A phenylalanine, set on a β-strand beside a helix, marks the binding site on this target, a (2Fe-2S) ferredoxin domain-containing protein from Bdellovibrionales. The binder is a nanobody, numbered sequentially rather than by an antibody scheme. All structures and outcomes here come from computational prediction, and real binding may differ.

Target sequence: MKKEENPWSKGIVLVCTKCHKSISSKSLHEEGNAGENLKTFLKKSFKESGDLSKIRIVTSSCLDVCIDELQALSYASVDGKTETFTVHPEADREELMQMLRQKIKG

Starting nanobody: QVQLQESGGGSVQAGGSLKLSCAASGRTDNIDPMGWFRQAPGQDREFVATIGRGGGTKYADSVKGRFTISRDNAKNTGYLQMNSLKPEDTAVYYCAAWRRLSEYSSIHIVYWGQGTQVTVSS

Here is the predicted structure of the unmutated complex.
């Protein structure tokens, strides 16, 4: 077995696709899965800033966090620390980007 | 930045009762809600109950009418009263707390306790 280096230098974001079942359609403006849409937004934003070598955005199944109206995601840093957040998948996008940009500085 | 410590787990016969506690320490400002999850061997962690700072509660269907969640905001402590316990309630019970990223943010950081074992024998 050979240990390979990660293709991202800072961390990975896992966006849950199962939270969509718990989010009211009244609070969403985009069609489709809220988690998939959030992943697409984040990936596009980091691509535009040239940060895809630092951070990877993927979707995942259940993250075992269930809270009404909110989208779960986790950030796993290369140093082994994992943090889990709940956000509104549309309204919190800019604040979430600011938080994630802080995590990948340096 | 938030540490959660569960207590009150143990072994009990079916039909019995246990009360779990979860004490939060560290940066305990803006914790809302608090909750409990459980994980049986070989199963995914499942939702049990949540309680908001204002007292609003939610329960999994499998525990409604048997479990009661409460909290003491001054002590930053949550409680889960478990009555009419069944063997299928056997699991490690995890406390969870959601802390708002800042006073005006709707983004929450989720914190977990280390878990406390509950064993219900028939």

That phenylalanine is the target's Phe85. The binder's CDR3 loop runs along its strand and reaches the helix, while CDR1, CDR2 and the framework meet the target loop from Asp64 to Asp68. Each design mutates the incumbent, the best binder so far, and is compared with it.

## Design 1

P33G removes a CDR1 proline that touches the target's Ile67. In CDR3, I107L alters a side chain nestled among the target's Phe85, Val87, Asp92, Glu95 and Leu96. V110P replaces a valine that rests on target Thr84 and Phe85 and makes a backbone hydrogen bond with Thr84.

Given these mutations, the variant is expected to bind far more weakly than the incumbent. No reliable complex emerges. Proline lacks an amide hydrogen and may disrupt strand pairing, though the other mutations could also contribute.

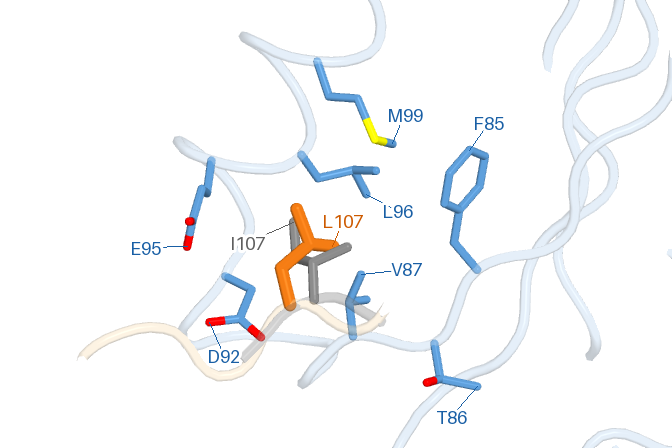
I107L near target Phe85, Val87 and Leu96, with the old side chain gray, the new one orange and target residues blue. Only one of the repeated predictions is pictured each time, with dashes for its possible hydrogen bonds; the text goes by what most predictions agree on, which may be fewer bonds.

## Design 2

S106T changes a CDR3 serine hydrogen-bonded to the target's Asp92, and I109R replaces an isoleucine lying against its Phe85.

This variant gains predicted affinity and becomes the incumbent. Thr106 keeps the hydrogen bond, and the binder's Leu101 now also reaches Phe85. Arg109 still covers that ring and adds a salt bridge to target Glu83. Arginine probably suits the spot because its long stem can pack while its tip pairs with an acid, although neither mutation is tested alone.

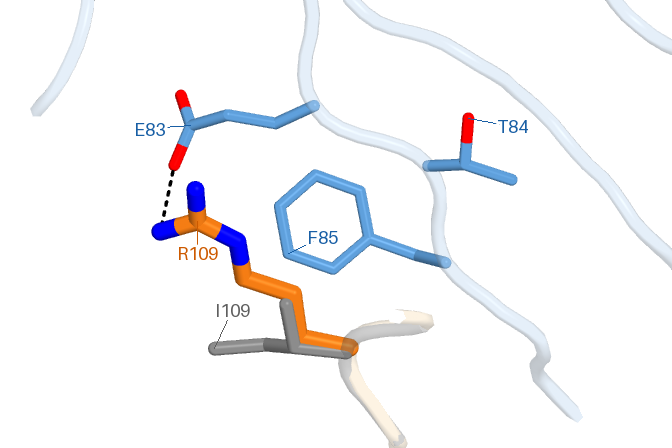
I109R beside target Glu83, Thr84 and Phe85.

## Design 3

P33D changes a proline that now has no steady contact, and T106V removes the hydroxyl at the target's Asp92. I107L and V110A alter the residues on the target's strand-helix pocket and Thr84, respectively.

Under these mutations, predicted affinity drops sharply, and the binder finds no dependable placement. Lost side-chain hydrogen bonding at 106 and poorer packing at 107 and 110 are all plausible causes.

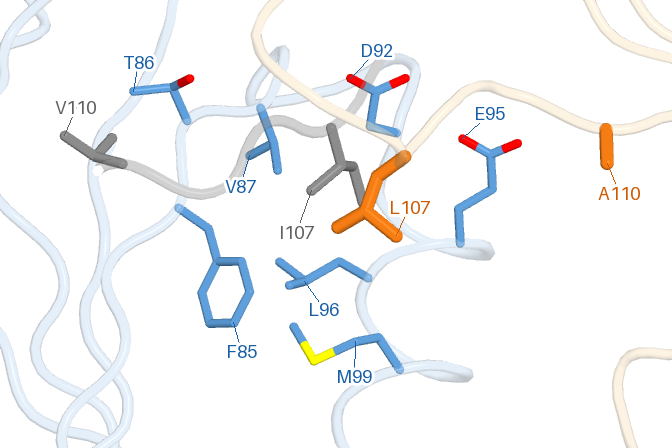
I107L and V110A with target Phe85, Val87, Asp92 and Leu96.

## Design 4

R109Y replaces the arginine paired with the target's Glu83, and V110I enlarges the valine on its Thr84 and Phe85.

The variant is expected to fall far short of the incumbent. Tyr109 trades the salt bridge for a hydrogen bond to target Lys103, while Ile110 keeps its backbone bond and reaches target Val65. The binder's Leu101 and Ile107, however, both lose Phe85. The new contacts apparently cannot offset the lost charge pair and looser packing around the ring.

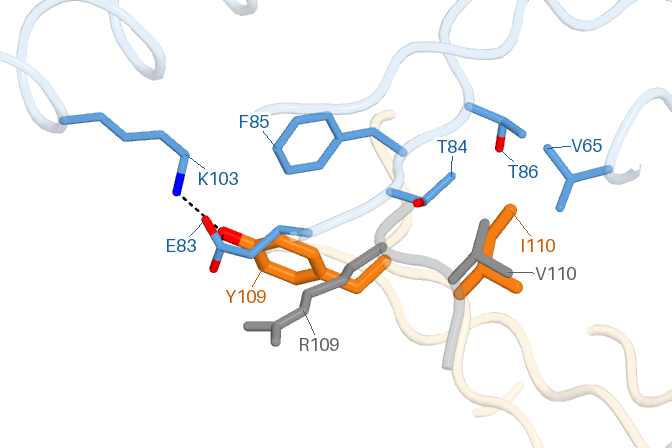
R109Y and V110I with target Val65, Glu83, Phe85 and Lys103.

## Design 5

K58R changes the CDR2 lysine that forms a salt bridge with the target's Asp68. I107L alters the pocket residue, while H108W and V110W replace residues whose backbones pair with target Thr86 and Thr84.

This variant loses much of its predicted affinity and has no convincing binding mode. The tryptophans may crowd the paired strands, but their effect cannot be separated from the rest.

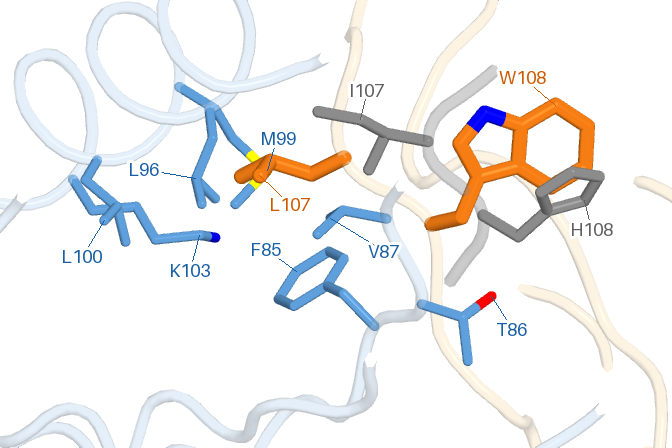
I107L and H108W, overlaid on the earlier design's pose, near target Phe85, Thr86 and Leu96.

## Design 6

In CDR3, W98R replaces a tryptophan lying on the target's Ile67 and Thr86. S105A removes the hydroxyl bonded to its Glu95.

Modelled affinity goes down steeply, leaving the binder's position uncertain. A charged arginine is probably a poor substitute for a ring against Ile67, and alanine has no side-chain donor for Glu95.

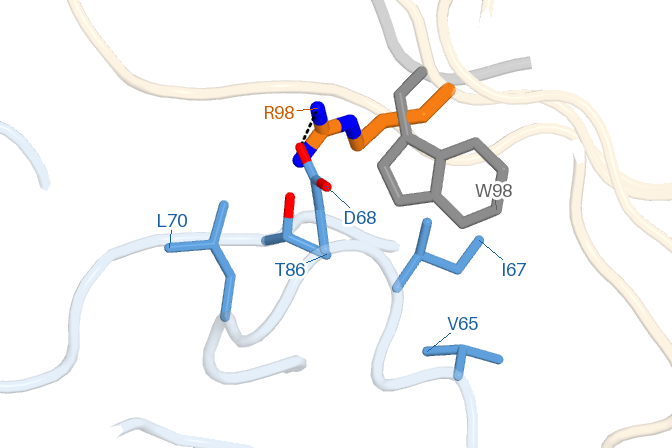
W98R near target Val65, Ile67 and Thr86.

## Design 7

T50S trims a CDR2 threonine that only grazes the target's Ile67. I107S puts a small polar residue in place of the isoleucine between the target's strand and helix.

The variant is expected to bind far less well than the incumbent, and no credible complex forms. Since Thr50 makes so little contact, the likelier cause is that Ser107 leaves the hydrophobic pocket unfilled.

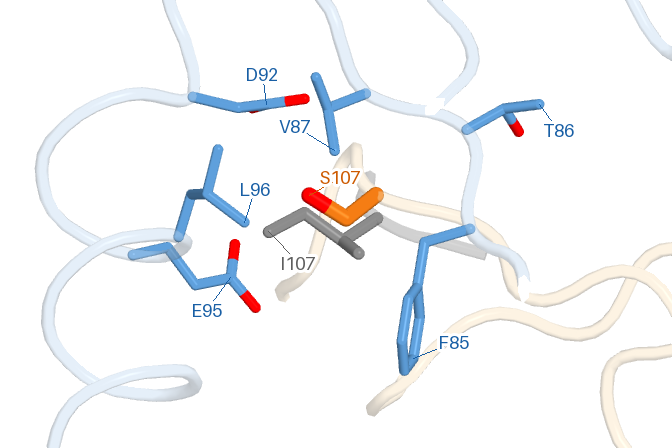
I107S, overlaid on the earlier design's pose, among target Phe85, Val87 and Leu96.

## Design 8

S105I and T106L remove the hydroxyls bonded to the target's Glu95 and Asp92. R109N replaces the partner of its Glu83, and V110I enlarges the valine on its Thr84.

This variant suffers a large predicted loss of affinity, with no trustworthy pose. Stripping the polar partners from these acidic residues together probably leaves CDR3 poorly matched to the surface.

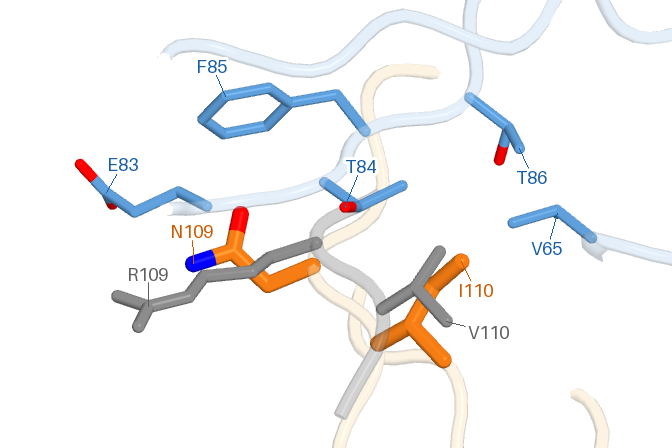
R109N and V110I beside target Glu83, Thr84 and Phe85.

## Design 9

K58R changes the partner of the target's Asp68, L101M replaces the CDR3 leucine on its Phe85 and Met99, and V110P alters the valine paired with its Thr84.

Under these mutations, computed affinity falls heavily and the binder has no settled placement. The first two are chemically conservative, so suspicion again falls on proline in the paired strand.

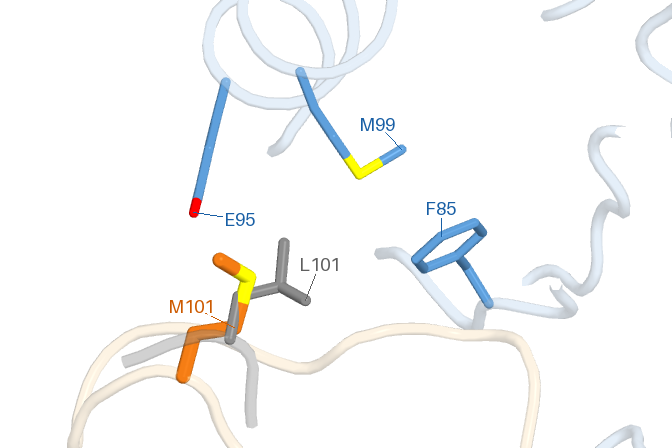
L101M, overlaid on the earlier design's pose, near target Phe85, Glu95 and Met99.

## Design 10

G52Y in CDR2 and E103P in CDR3 change residues with no steady target contact. W98F shrinks the ring resting on the target's Ile67 and Thr86.

The variant is expected to surpass the incumbent in binding, and it takes over. Tyr52 leans on target Asp68 and hydrogen-bonds to it. Phe98 keeps the tryptophan's contacts and adds target Val65, suggesting that a smaller ring fits well. Pro103 stays clear of the target but might stiffen the loop. The credit cannot be divided among them.

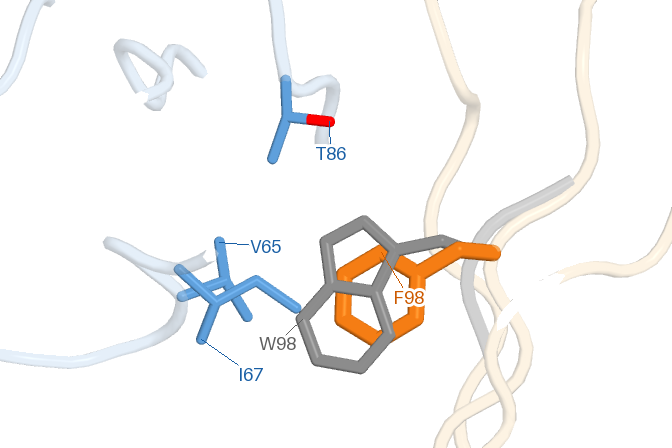
W98F against target Val65, Ile67 and Thr86.

## Design 11

Y52F removes the hydroxyl from the tyrosine bonded to the target's Asp68. L101R puts a charge in place of the leucine on its Phe85 and Met99.

This variant loses predicted affinity. Neither new residue holds a steady contact, which suggests that the hydroxyl keeps Tyr52 at Asp68 and that arginine is ill suited to the nonpolar patch.

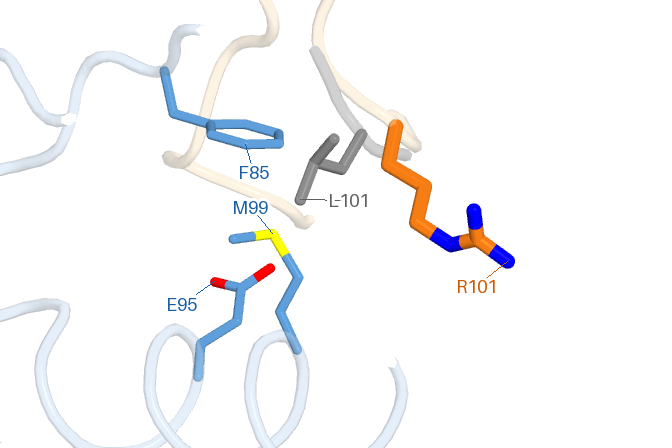
L101R near target Phe85, Glu95 and Met99.

## Design 12

I107K and H108D introduce charges at the pocket residue and at its neighbour, which pairs with the target's Thr86. R109M removes the charge facing target Glu83.

Predicted affinity goes down drastically, and no reliable pose remains. Burying lysine among hydrophobic side chains is probably costly, and methionine cannot form the salt bridge.

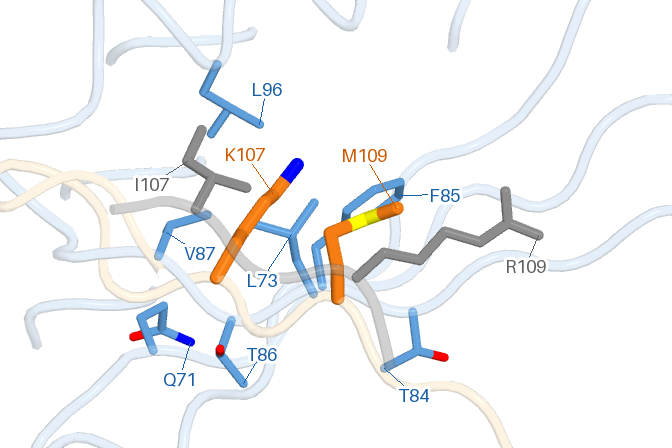
I107K and R109M, overlaid on the earlier design's pose, near target Phe85, Val87 and Leu96.

## Design 13

L101I reshapes the leucine on the target's Phe85 and Met99, I107Y enlarges the pocket residue, and R109L replaces the arginine at target Glu83.

Given these mutations, binding is expected to be far weaker than the incumbent's, and the complex is poorly defined. Every replaced residue touches Phe85, so disturbed packing around that ring may compound the loss of charge.

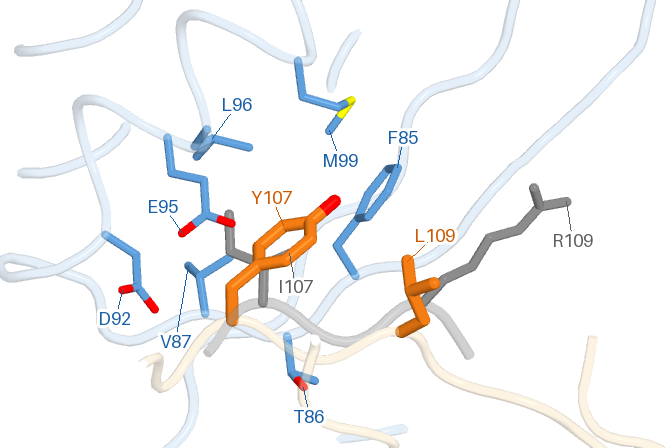
I107Y and R109L with target Phe85, Val87, Leu96 and Met99.

## Design 14

S105K replaces the serine bonded to the target's Glu95, I107F puts a ring at the pocket position, and H108Y changes the histidine paired with target Thr86.

This variant loses predicted affinity but keeps a defined pose. Phe107 retains the pocket contacts and reaches target Met99, which the binder's Leu101 lets go. Tyr108 keeps the backbone bond and meets target Leu70, and the binder's Thr106 gains a backbone bond to target His88. Lys105 merely brushes Leu70. The pocket evidently admits a ring, but the rearrangement and lost Glu95 bond may outweigh the additions.

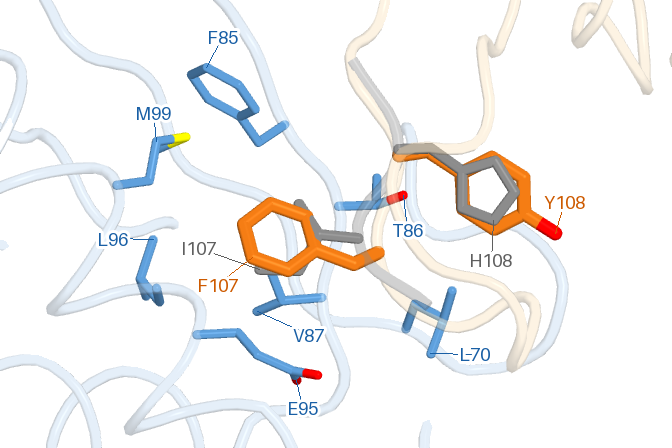
I107F and H108Y with target Leu70, Phe85, Thr86 and Met99.

## Design 15

Y52R replaces the tyrosine on the target's Asp68. F98W restores tryptophan in place of the ring on its Val65, Ile67 and Thr86, and L101F enlarges the leucine on its Phe85 and Met99.

Under these mutations, modelled affinity drops sharply. Arg52 forms a salt bridge with Asp68, but Trp98 misses Val65 and Phe101 misses Phe85. Poorer packing may outweigh the new charge pair, though the contacts hardly explain so large a fall.

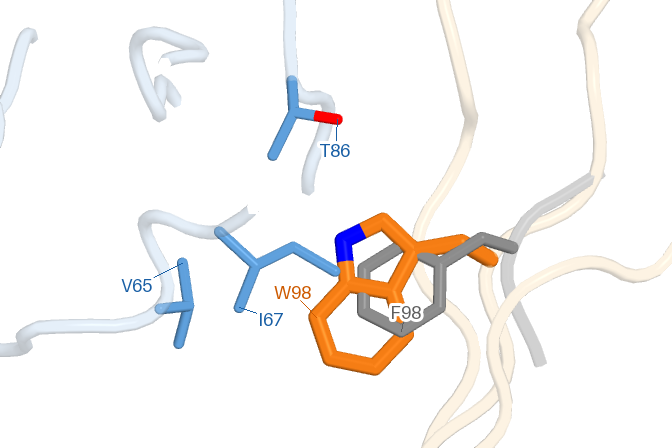
F98W beside target Val65, Ile67 and Thr86.

## Design 16

P33I replaces a proline that skims the target's Ile67 and Asp68. R53Y in CDR2 and R99Q in CDR3 remove arginines with no steady contact, and H108L changes the histidine paired with target Thr86.

The variant is expected to bind better than the incumbent and replaces it. Ile33 lightly touches target Ile67 and Leu70, Tyr53 and Gln99 make no steady contact, and Leu108 keeps the backbone bond. The binder's Phe37, Arg45 and Lys58 gain packing on target Ile67, Asp64 and Asp68, respectively. The benefit may therefore be indirect, through closer seating against this loop.

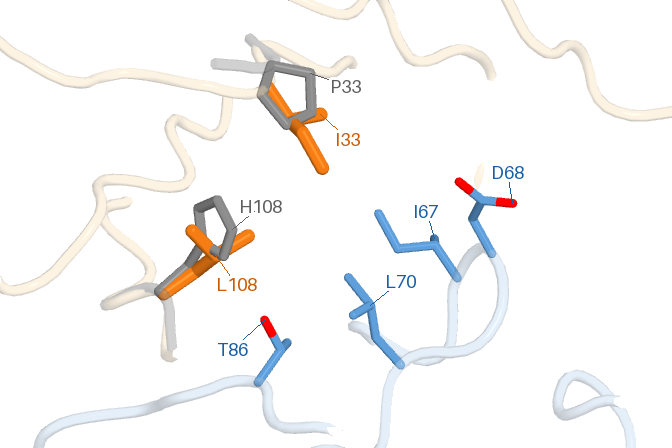
H108L and P33I near target Ile67, Asp68, Leu70 and Thr86.

## Design 17

L101V shortens the leucine on the target's Phe85 and Met99, and L108S shrinks the residue paired with its Thr86.

This variant loses predicted affinity. Ser108 preserves the backbone bond, whereas Val101 leaves Phe85 and Met99 and only grazes target Glu95. Valine's shorter reach is the likelier cause, though serine may contribute.

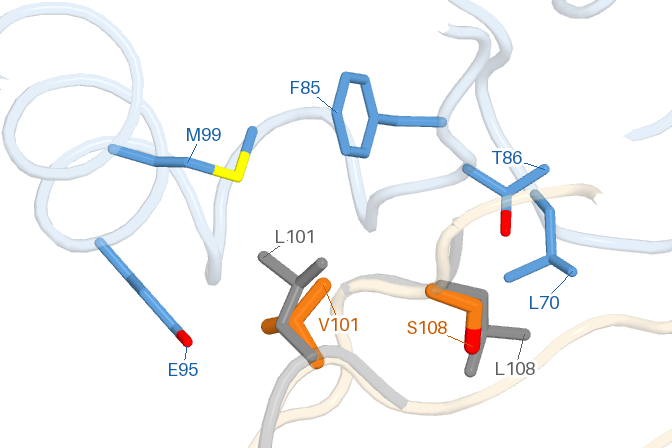
L101V and L108S with target Phe85, Thr86, Glu95 and Met99.

## What the target favors

Design 16 is the best overall, with a confidently modelled interface and far stronger predicted binding than the start. It carries P33I, G52Y, R53Y, W98F, R99Q, E103P, S106T, H108L and I109R.

Final nanobody: QVQLQESGGGSVQAGGSLKLSCAASGRTDNIDIMGWFRQAPGQDREFVATIYYGGGTKYADSVKGRFTISRDNAKNTGYLQMNSLKPEDTAVYYCAAFQRLSPYSTILRVYWGQGTQVTVSS

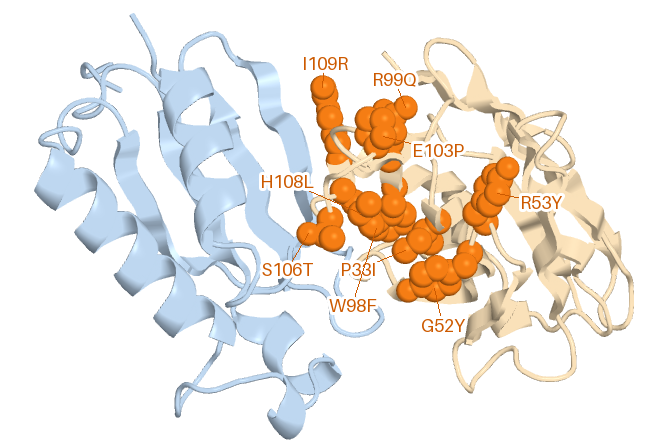
The final complex, with the target pale blue, the binder pale orange and side chains that differ from the start as orange spheres.

The predictions favor a CDR3 that pairs with the target's strand and packs around its Phe85. They prefer isoleucine at binder position 107, leucine at 101 and valine at 110. Every design that changes one of these fares worse, though always with other mutations present. Positions 108 and 110 supply backbone bonds to target Thr86 and Thr84, and 108 keeps its bond with several different side chains.

Around this core, the favored binder meets the target's acids with polar partners: Ser105 for Glu95, Thr106 for Asp92, Arg109 for Glu83 and Lys58 for Asp68. The binder's Tyr52 also reaches Asp68 when introduced, but is not a steady contact in the final model. Phenylalanine at 98 and the framework's Phe37, Phe47 and Trp112 cover the target's Ile67 and Val65.

The predictions argue against proline at 110, charged or small polar residues at 107, arginine at 98 or 101, and removing the partners of the acidic rim. Extra contacts do not appear to help when they come at the expense of packing on the target's Phe85.